Mutations in a minibinder designed against a Mucilaginibacter HRDC domain-containing protein

The target was an HRDC domain-containing protein from Mucilaginibacter.

Target sequence: KALNARPNEEFFQLLLVWREARAAENGVMPNMLLSEQTAATIAEKLPGTLKALSGIKGVGAQKANQHGPELIAMIRVYQQELLGIDTEQGSLF

Starting minibinder sequence: SEEEREEAEENIEEVSELYEDMKRLAMGLPREAALLFKDQVKLVRILLNAAKLYFSQGDYTAVKGATKRARQVIADFLKGHAEVVAALN

The predicted pose of the binder on its target:
């Protein structure tokens, strides 16, 4: 309920788009793949390792093993792009 | 293998071209409509850059996965873009 601006709101939205695409591929509902609450925690913490990711409630070892390498890579790229985006004004893309 | 490497490289090239087309299509919309696709465009860029990282590491299976996800997001974008264009008439 306390919907605050989280420091990585943009990544949270990216996770939602990602889970839609991955869920469609797997034939499951997006929230069964990754709940919104779990996605928010991932965006808040930006885990850099599979161990850190698997420690987040809602992920566990099986999801970390299955999706973790891609999530970690996405987080790394996102953090690198944040540095570049912070220097660009008015760029939409 | 060399076959896997060539396939991964081709996937990255193809997704790169689709990504540039995606950006062009999104930028062709009025600003408010283009913003509807901001997150999809950014996710494709992130997945493409992740694929390039995997490629540099020789992990061609991971390249295949990342480019597959990027293609899916682009396909979803093309559907949404067509709907927005139709609505703007």
């Amino acid at each position: 309920k306390a919907l605050n601006a989280r420091p990585n709101e943009e990544f949270f939205q990216l996770l939602l788009v990602w889970r839609e695409a991955r869920a469609a591929e797997n034939g499951v509902m997006p929230n069964m793949l990754l709940s919104e609450q779990t996605a928010a925690t991932i965006a808040e913490k930006l885990p850099g390792t599979l161990k850190a990711l698997s420690g987040i409630k809602g992920v566990g070892a099986q999801k970390a093993n299955q999706h973790g390498p891609e999530l970690i890579a996405m987080i790394r790229v996102y953090q690198q792009e944040l540095l570049g985006i912070d220097t660009e004004q008015g760029s939409l893309f | 293998s060399e076959e896997e490497r060539e396939e991964a490289e081709e996937n990255i090239e193809e997704v790169s071209e689709l990504y540039e087309d995606m950006k062009r299509l999104a930028m062709g919309l009025p600003r408010e409509a283009a913003l509807l696709f901001k997150d999809q465009v950014k996710l494709v860029r992130i997945l493409l850059n992740a694929a390039k990282l995997y490629f540099s590491q020789g992990d061609y299976t991971a390249v295949k996965g990342a480019t597959k996800r990027a293609r899916q997001v682009i396909a979803d974008f093309l559907k949404g873009h067509a709907e927005v264009v139709a609505a703007l008439n």

All structures and binding outcomes described here were computed, and none was measured.

The first mutant changed the binder from F to V at position 37, L to W at position 43 and I to A at position 46. Predicted affinity fell sharply, and no reliable complex was obtained. In the starting design, which remained the baseline, all three residues lay on helix 2: L43 rested on target V17 and W18, I46 met target M74, V77 and Y78, and F37 grazed target F93. Tryptophan may have crowded one hydrophobic patch while alanine underfilled the other, but their effects were not separated.

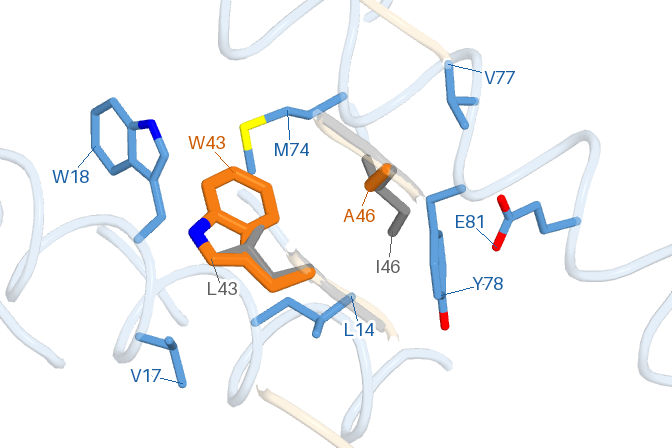
L to W at position 43 and I to A at position 46 on the baseline pose near target V17, W18, M74, V77 and Y78, with old side chains gray, new ones orange and target residues blue. Dashes in these pictures mark polar contacts in a single prediction; the description keeps to bonds found in a majority of the models.

With D to N at position 76, predicted binding was stronger. This mutation removed a negative charge from binder helix 3, although neither side chain held a steady contact with the target. Elsewhere, binder N49 lost its hydrogen bond to target E81, and binder Q72 its contact with target A21. The contacts therefore did not explain the gain, though less negative charge might suit a glutamate-rich target surface. This mutant became the baseline.

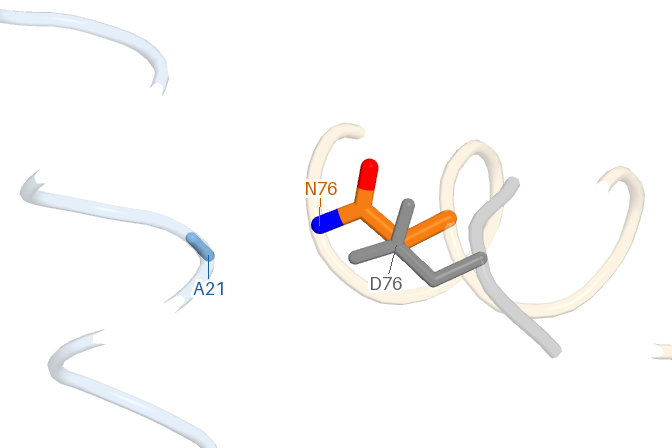
D to N at position 76, shown with target A21.

Y to L at position 54, on binder helix 2, raised predicted affinity. Leucine gave up the tyrosine's hydrogen bond to the backbone of target P69 but kept its contact with target A73. Binder L43, A50 and L53 gained contacts with target L14, M74 and A73, respectively, suggesting that the smaller side chain let the helix settle closer. L54 was carried forward alongside N76.

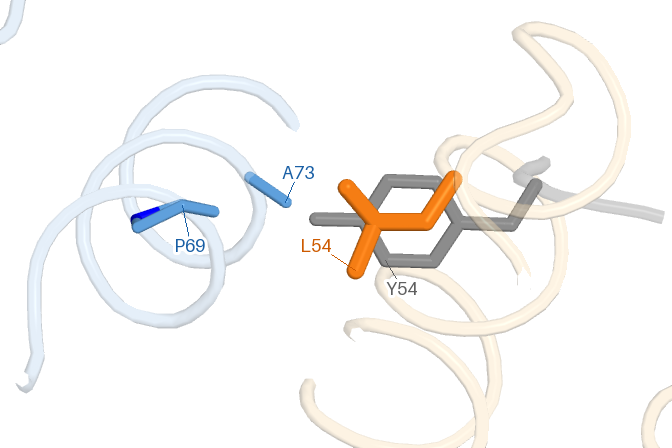
Y to L at position 54, beside target P69 and A73.

The next mutant combined L to Q at position 43, D to P at position 59 and R to Q at position 69. Predicted binding was far weaker, with no dependable pose, and the baseline was kept. Binder L43 had covered target L14, V17 and W18, a nonpolar patch poorly suited to glutamine. R69, on binder helix 3, had formed salt bridges with target E25 and E70, which a neutral side chain cannot make. Proline could also have distorted the binder loop at 59. Any of these might have contributed.

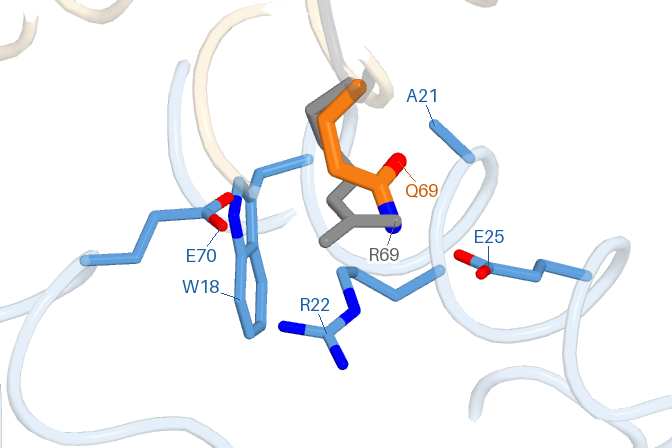
R to Q at position 69 on the baseline pose, among target W18, R22, E25 and E70.

A to I at position 50 was expected to hurt binding severely. Like alanine, isoleucine touched target A73 and M74 from binder helix 2. Binder K42 gained packing against target E10, but binder L43, L47 and N49 lost contacts with target L14, M74 and V77, respectively. The bulkier, branched side chain probably propped the helices apart, so alanine was retained.

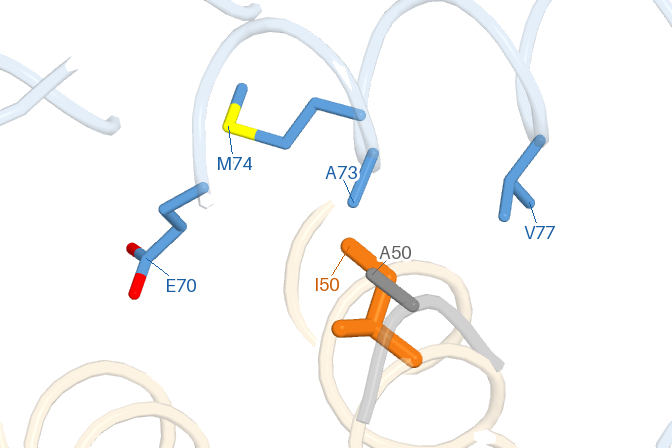
A to I at position 50, facing target A73 and M74.

Predicted affinity rose with Y to F at position 19, G to E at position 65 and H to Y at position 81. Neither position 19, on binder helix 1, nor position 81, on helix 3, had a steady target contact before or after. Binder G65 had skimmed target E70, and its replacement put two negative charges close together, which is normally unfavorable. However, binder K42, R69 and Q72 gained packing against target E10, A21 and A24, respectively. Replacing glycine may have steadied helix 3, but no single mutation could be credited. All three entered the baseline.

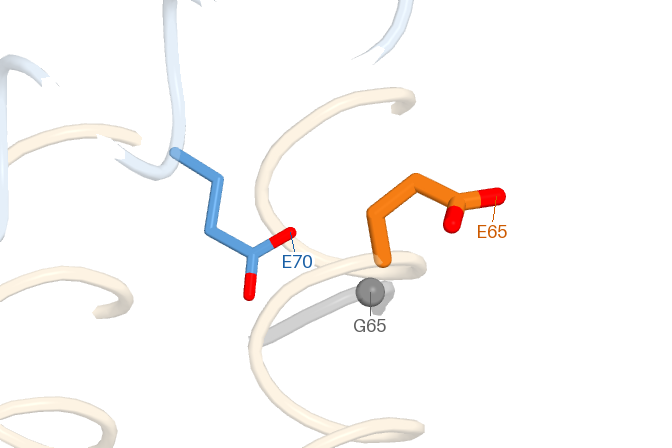
G to E at position 65, near target E70.

A to F at position 34 left predicted binding essentially unchanged. On binder helix 2, alanine had only brushed target F93, whereas phenylalanine packed against it. Because F93 ends the target chain in a loop that may be mobile, this aromatic contact was perhaps worth little. The mutation was not kept.

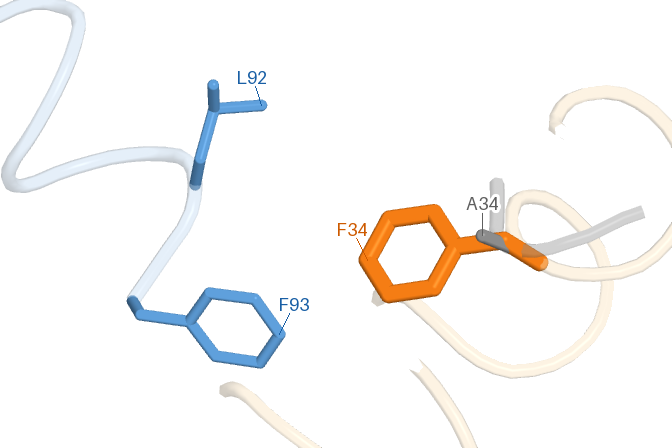
A to F at position 34, with target L92 and F93.

Tested alone, L to W at position 43 caused a steep fall in predicted affinity and gave no credible complex. Leucine had fitted against target L14, V17 and W18. Tryptophan is also hydrophobic, so its size and rigid shape were the likely problem. This mutation could by itself have accounted for the first mutant's outcome, and L43 stayed.

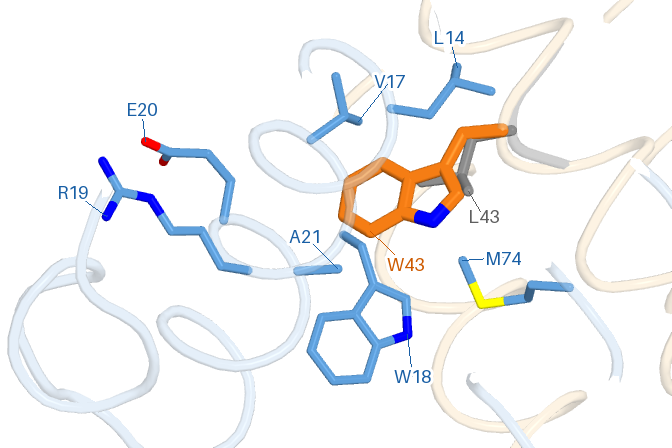
L to W at position 43 on the baseline pose, against target L14, V17 and W18.

Together, Q to K at position 40, I to M at position 46 and K to N at position 68 made predicted binding much weaker. Binder position 40 still only grazed target V17, and methionine reached the same target residues as isoleucine: M74, V77 and Y78. Asparagine, shorter and uncharged, lost the contact that binder K68 had made with target E25. Binder L43, R69 and Q72 also lost packing against target L14, E25 and A24, respectively. Both helices appeared to loosen, though the cause was not isolated, and the baseline stood.

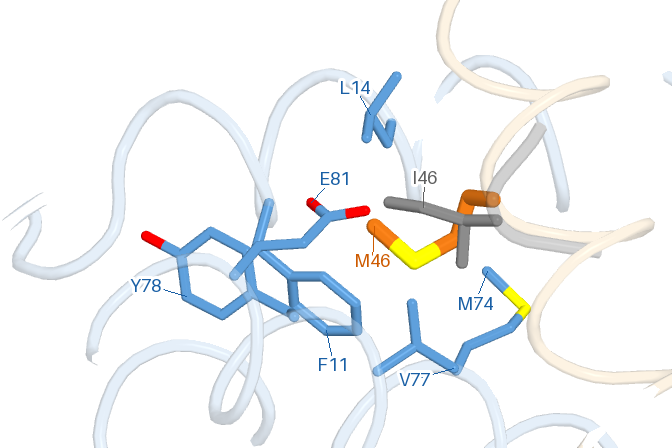
I to M at position 46, near target M74, V77 and Y78.

Another mutant carried K to L at position 38, R to I at position 45 and R to Q at position 69. Predicted affinity dropped heavily, no trustworthy pose emerged, and it was discarded. Binder K38 had made little contact with target F93, but binder R45 had formed a salt bridge with target E81. Binder R69 had paired with target E25 and E70 while lying against W18, A21 and the like-charged R22. Removing three positive charges plausibly cost much of the attraction to this acidic surface.

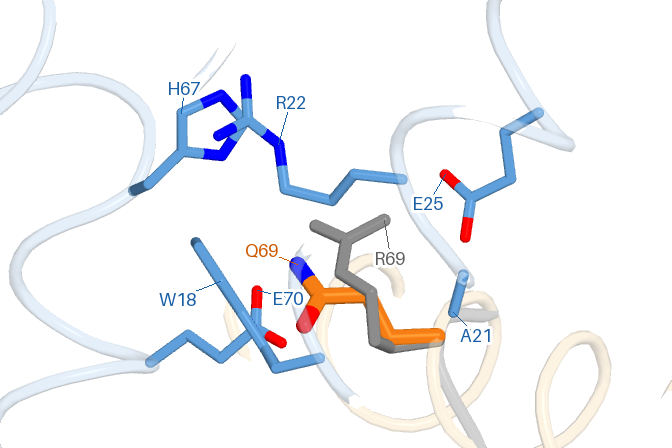
R to Q at position 69 on the baseline pose, with target W18, A21, R22, E25 and E70.

Q to L at position 72, on binder helix 3, was expected to hurt. Glutamine had touched target A21, A24 and E25, whereas leucine touched only E25. Binder K68 gained a salt bridge to that glutamate, but binder R69 lost packing against it, and binder E65 now lay near it instead of target E70. The longer, polar glutamine seemed better suited to this partly charged edge and was retained.

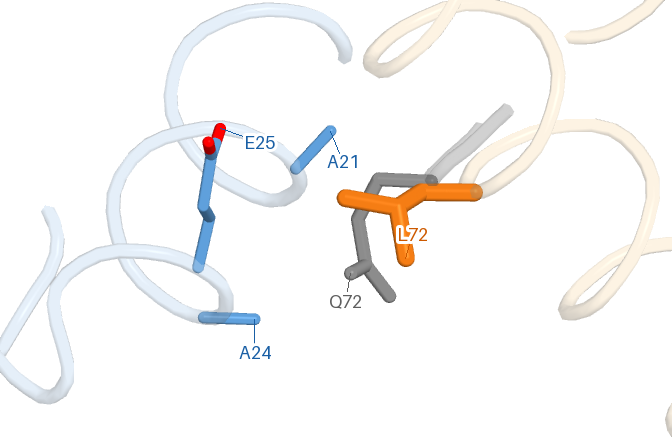
Q to L at position 72, beside target A21, A24 and E25.

For L to F at position 43, A to L at position 50 and E to H at position 65, predicted binding was far weaker and the pose was uncertain. Histidine removed the like-charge pairing with target E70, but the other mutations enlarged binder side chains facing target L14, V17 and W18 (position 43) and A73 and M74 (position 50). Crowding seemed likely, as larger residues had already lowered predicted affinity at each site singly. The baseline did not change.

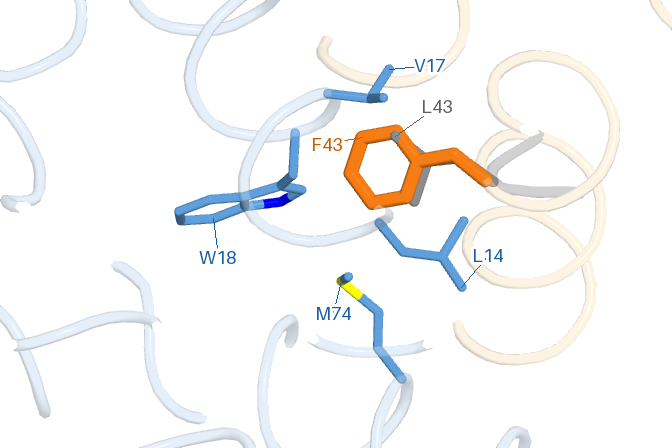
L to F at position 43 on the baseline pose, near target L14, V17, W18 and M74.

L to Y at position 35 made no appreciable difference to predicted affinity and was not adopted. This helix 2 residue of the binder had touched target L92 in the starting design, but neither the baseline leucine nor the tyrosine held a steady target contact.

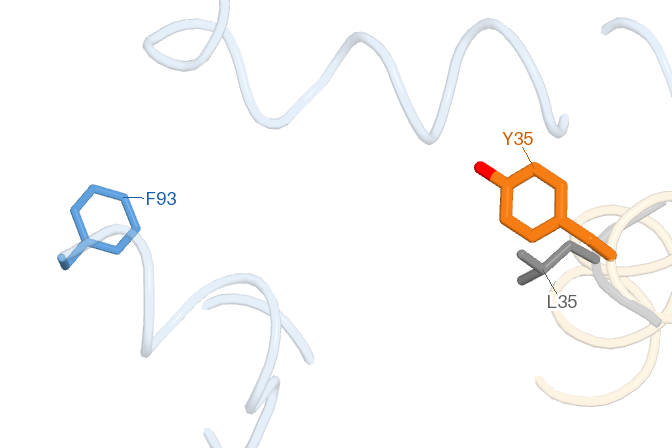
L to Y at position 35, shown with target F93.

After D to L at position 59, predicted affinity fell drastically and the binder could not be placed reliably. The aspartate had scarcely reached target P69, so its contacts did not explain the loss. It may instead have supported the loop between binder helices 2 and 3, since aspartate often caps a helix, a role that neither leucine nor the earlier proline could fill. D59 was kept.

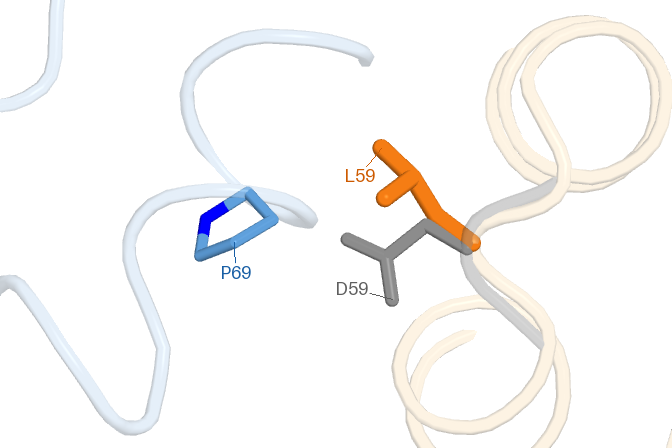
D to L at position 59 on the baseline pose, near target P69.

Combining K to E at position 42, I to F at position 46 and E to K at position 65 was expected to hurt greatly, and no convincing complex formed. Binder K42 had made a salt bridge with target E10, which glutamate would repel, and phenylalanine may have been too bulky for target M74, V77 and Y78. Lysine at 65 could in principle have complemented target E70, but any benefit was hidden. None was carried forward.

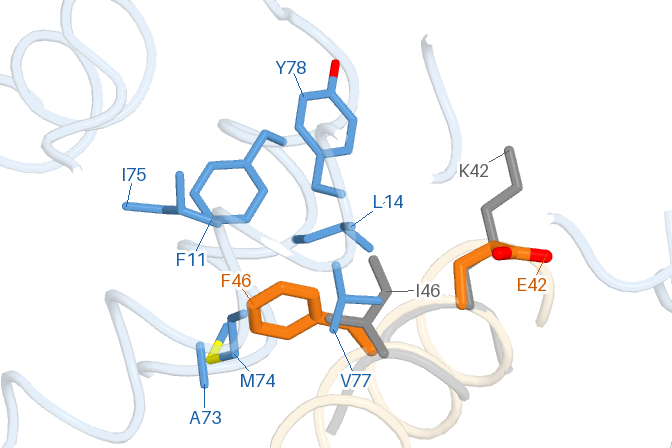
I to F at position 46 and K to E at position 42 on the baseline pose, with target L14, M74, V77 and Y78.

With M to Q at position 27, predicted binding stayed about level. This residue on binder helix 1 had touched target F93 in the starting design, but neither the baseline methionine nor glutamine engaged the target steadily. Methionine was retained.

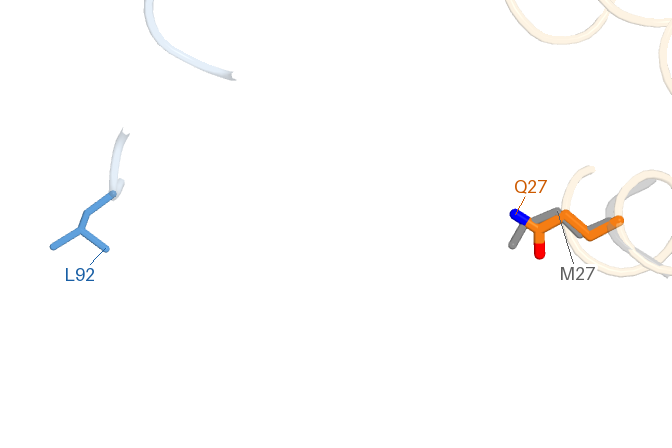
M to Q at position 27, shown with target L92.

The best design overall was the sixth mutant, which carried F19, L54, E65, N76 and Y81. Its modelled interface was confident, and its predicted binding was far stronger than that of the starting design.

Final sequence: SEEEREEAEENIEEVSELFEDMKRLAMGLPREAALLFKDQVKLVRILLNAAKLLFSQGDYTAVKEATKRARQVIANFLKGYAEVVAALN

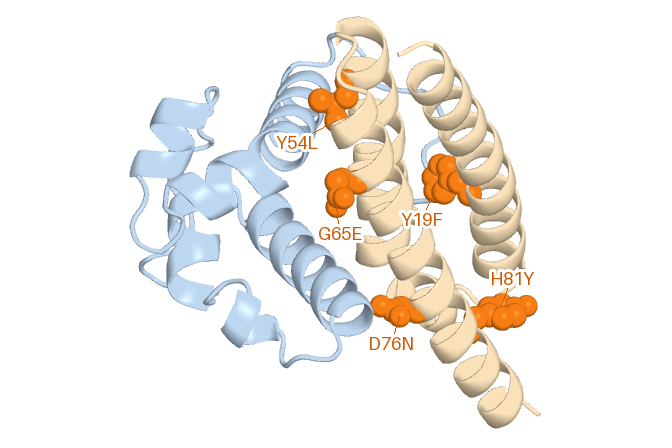
The final complex, with the target pale blue, the binder pale orange and side chains that differ from the start as orange spheres.

The predictions favored a close-fitting aliphatic face on binder helix 2: L43 against target L14, V17 and W18; I46 against target M74, V77 and Y78; L47 against target E70 and M74; a small A50 against target A73 and M74; and L53 and L54 around target A73. At the margins, the favored design paired binder K42 with target E10, R45 with target E81 and R69 with target E25 and E70, with K68 and a polar Q72 also meeting target E25. Support for I46 and these basic residues came only from contacts and combined mutations. The predictions argued against added bulk at binder positions 43 and 50, leucine at 59 or 72, and probably the removal of positive charges facing target glutamates, while mutations near the target's terminal F93 offered no computed gain.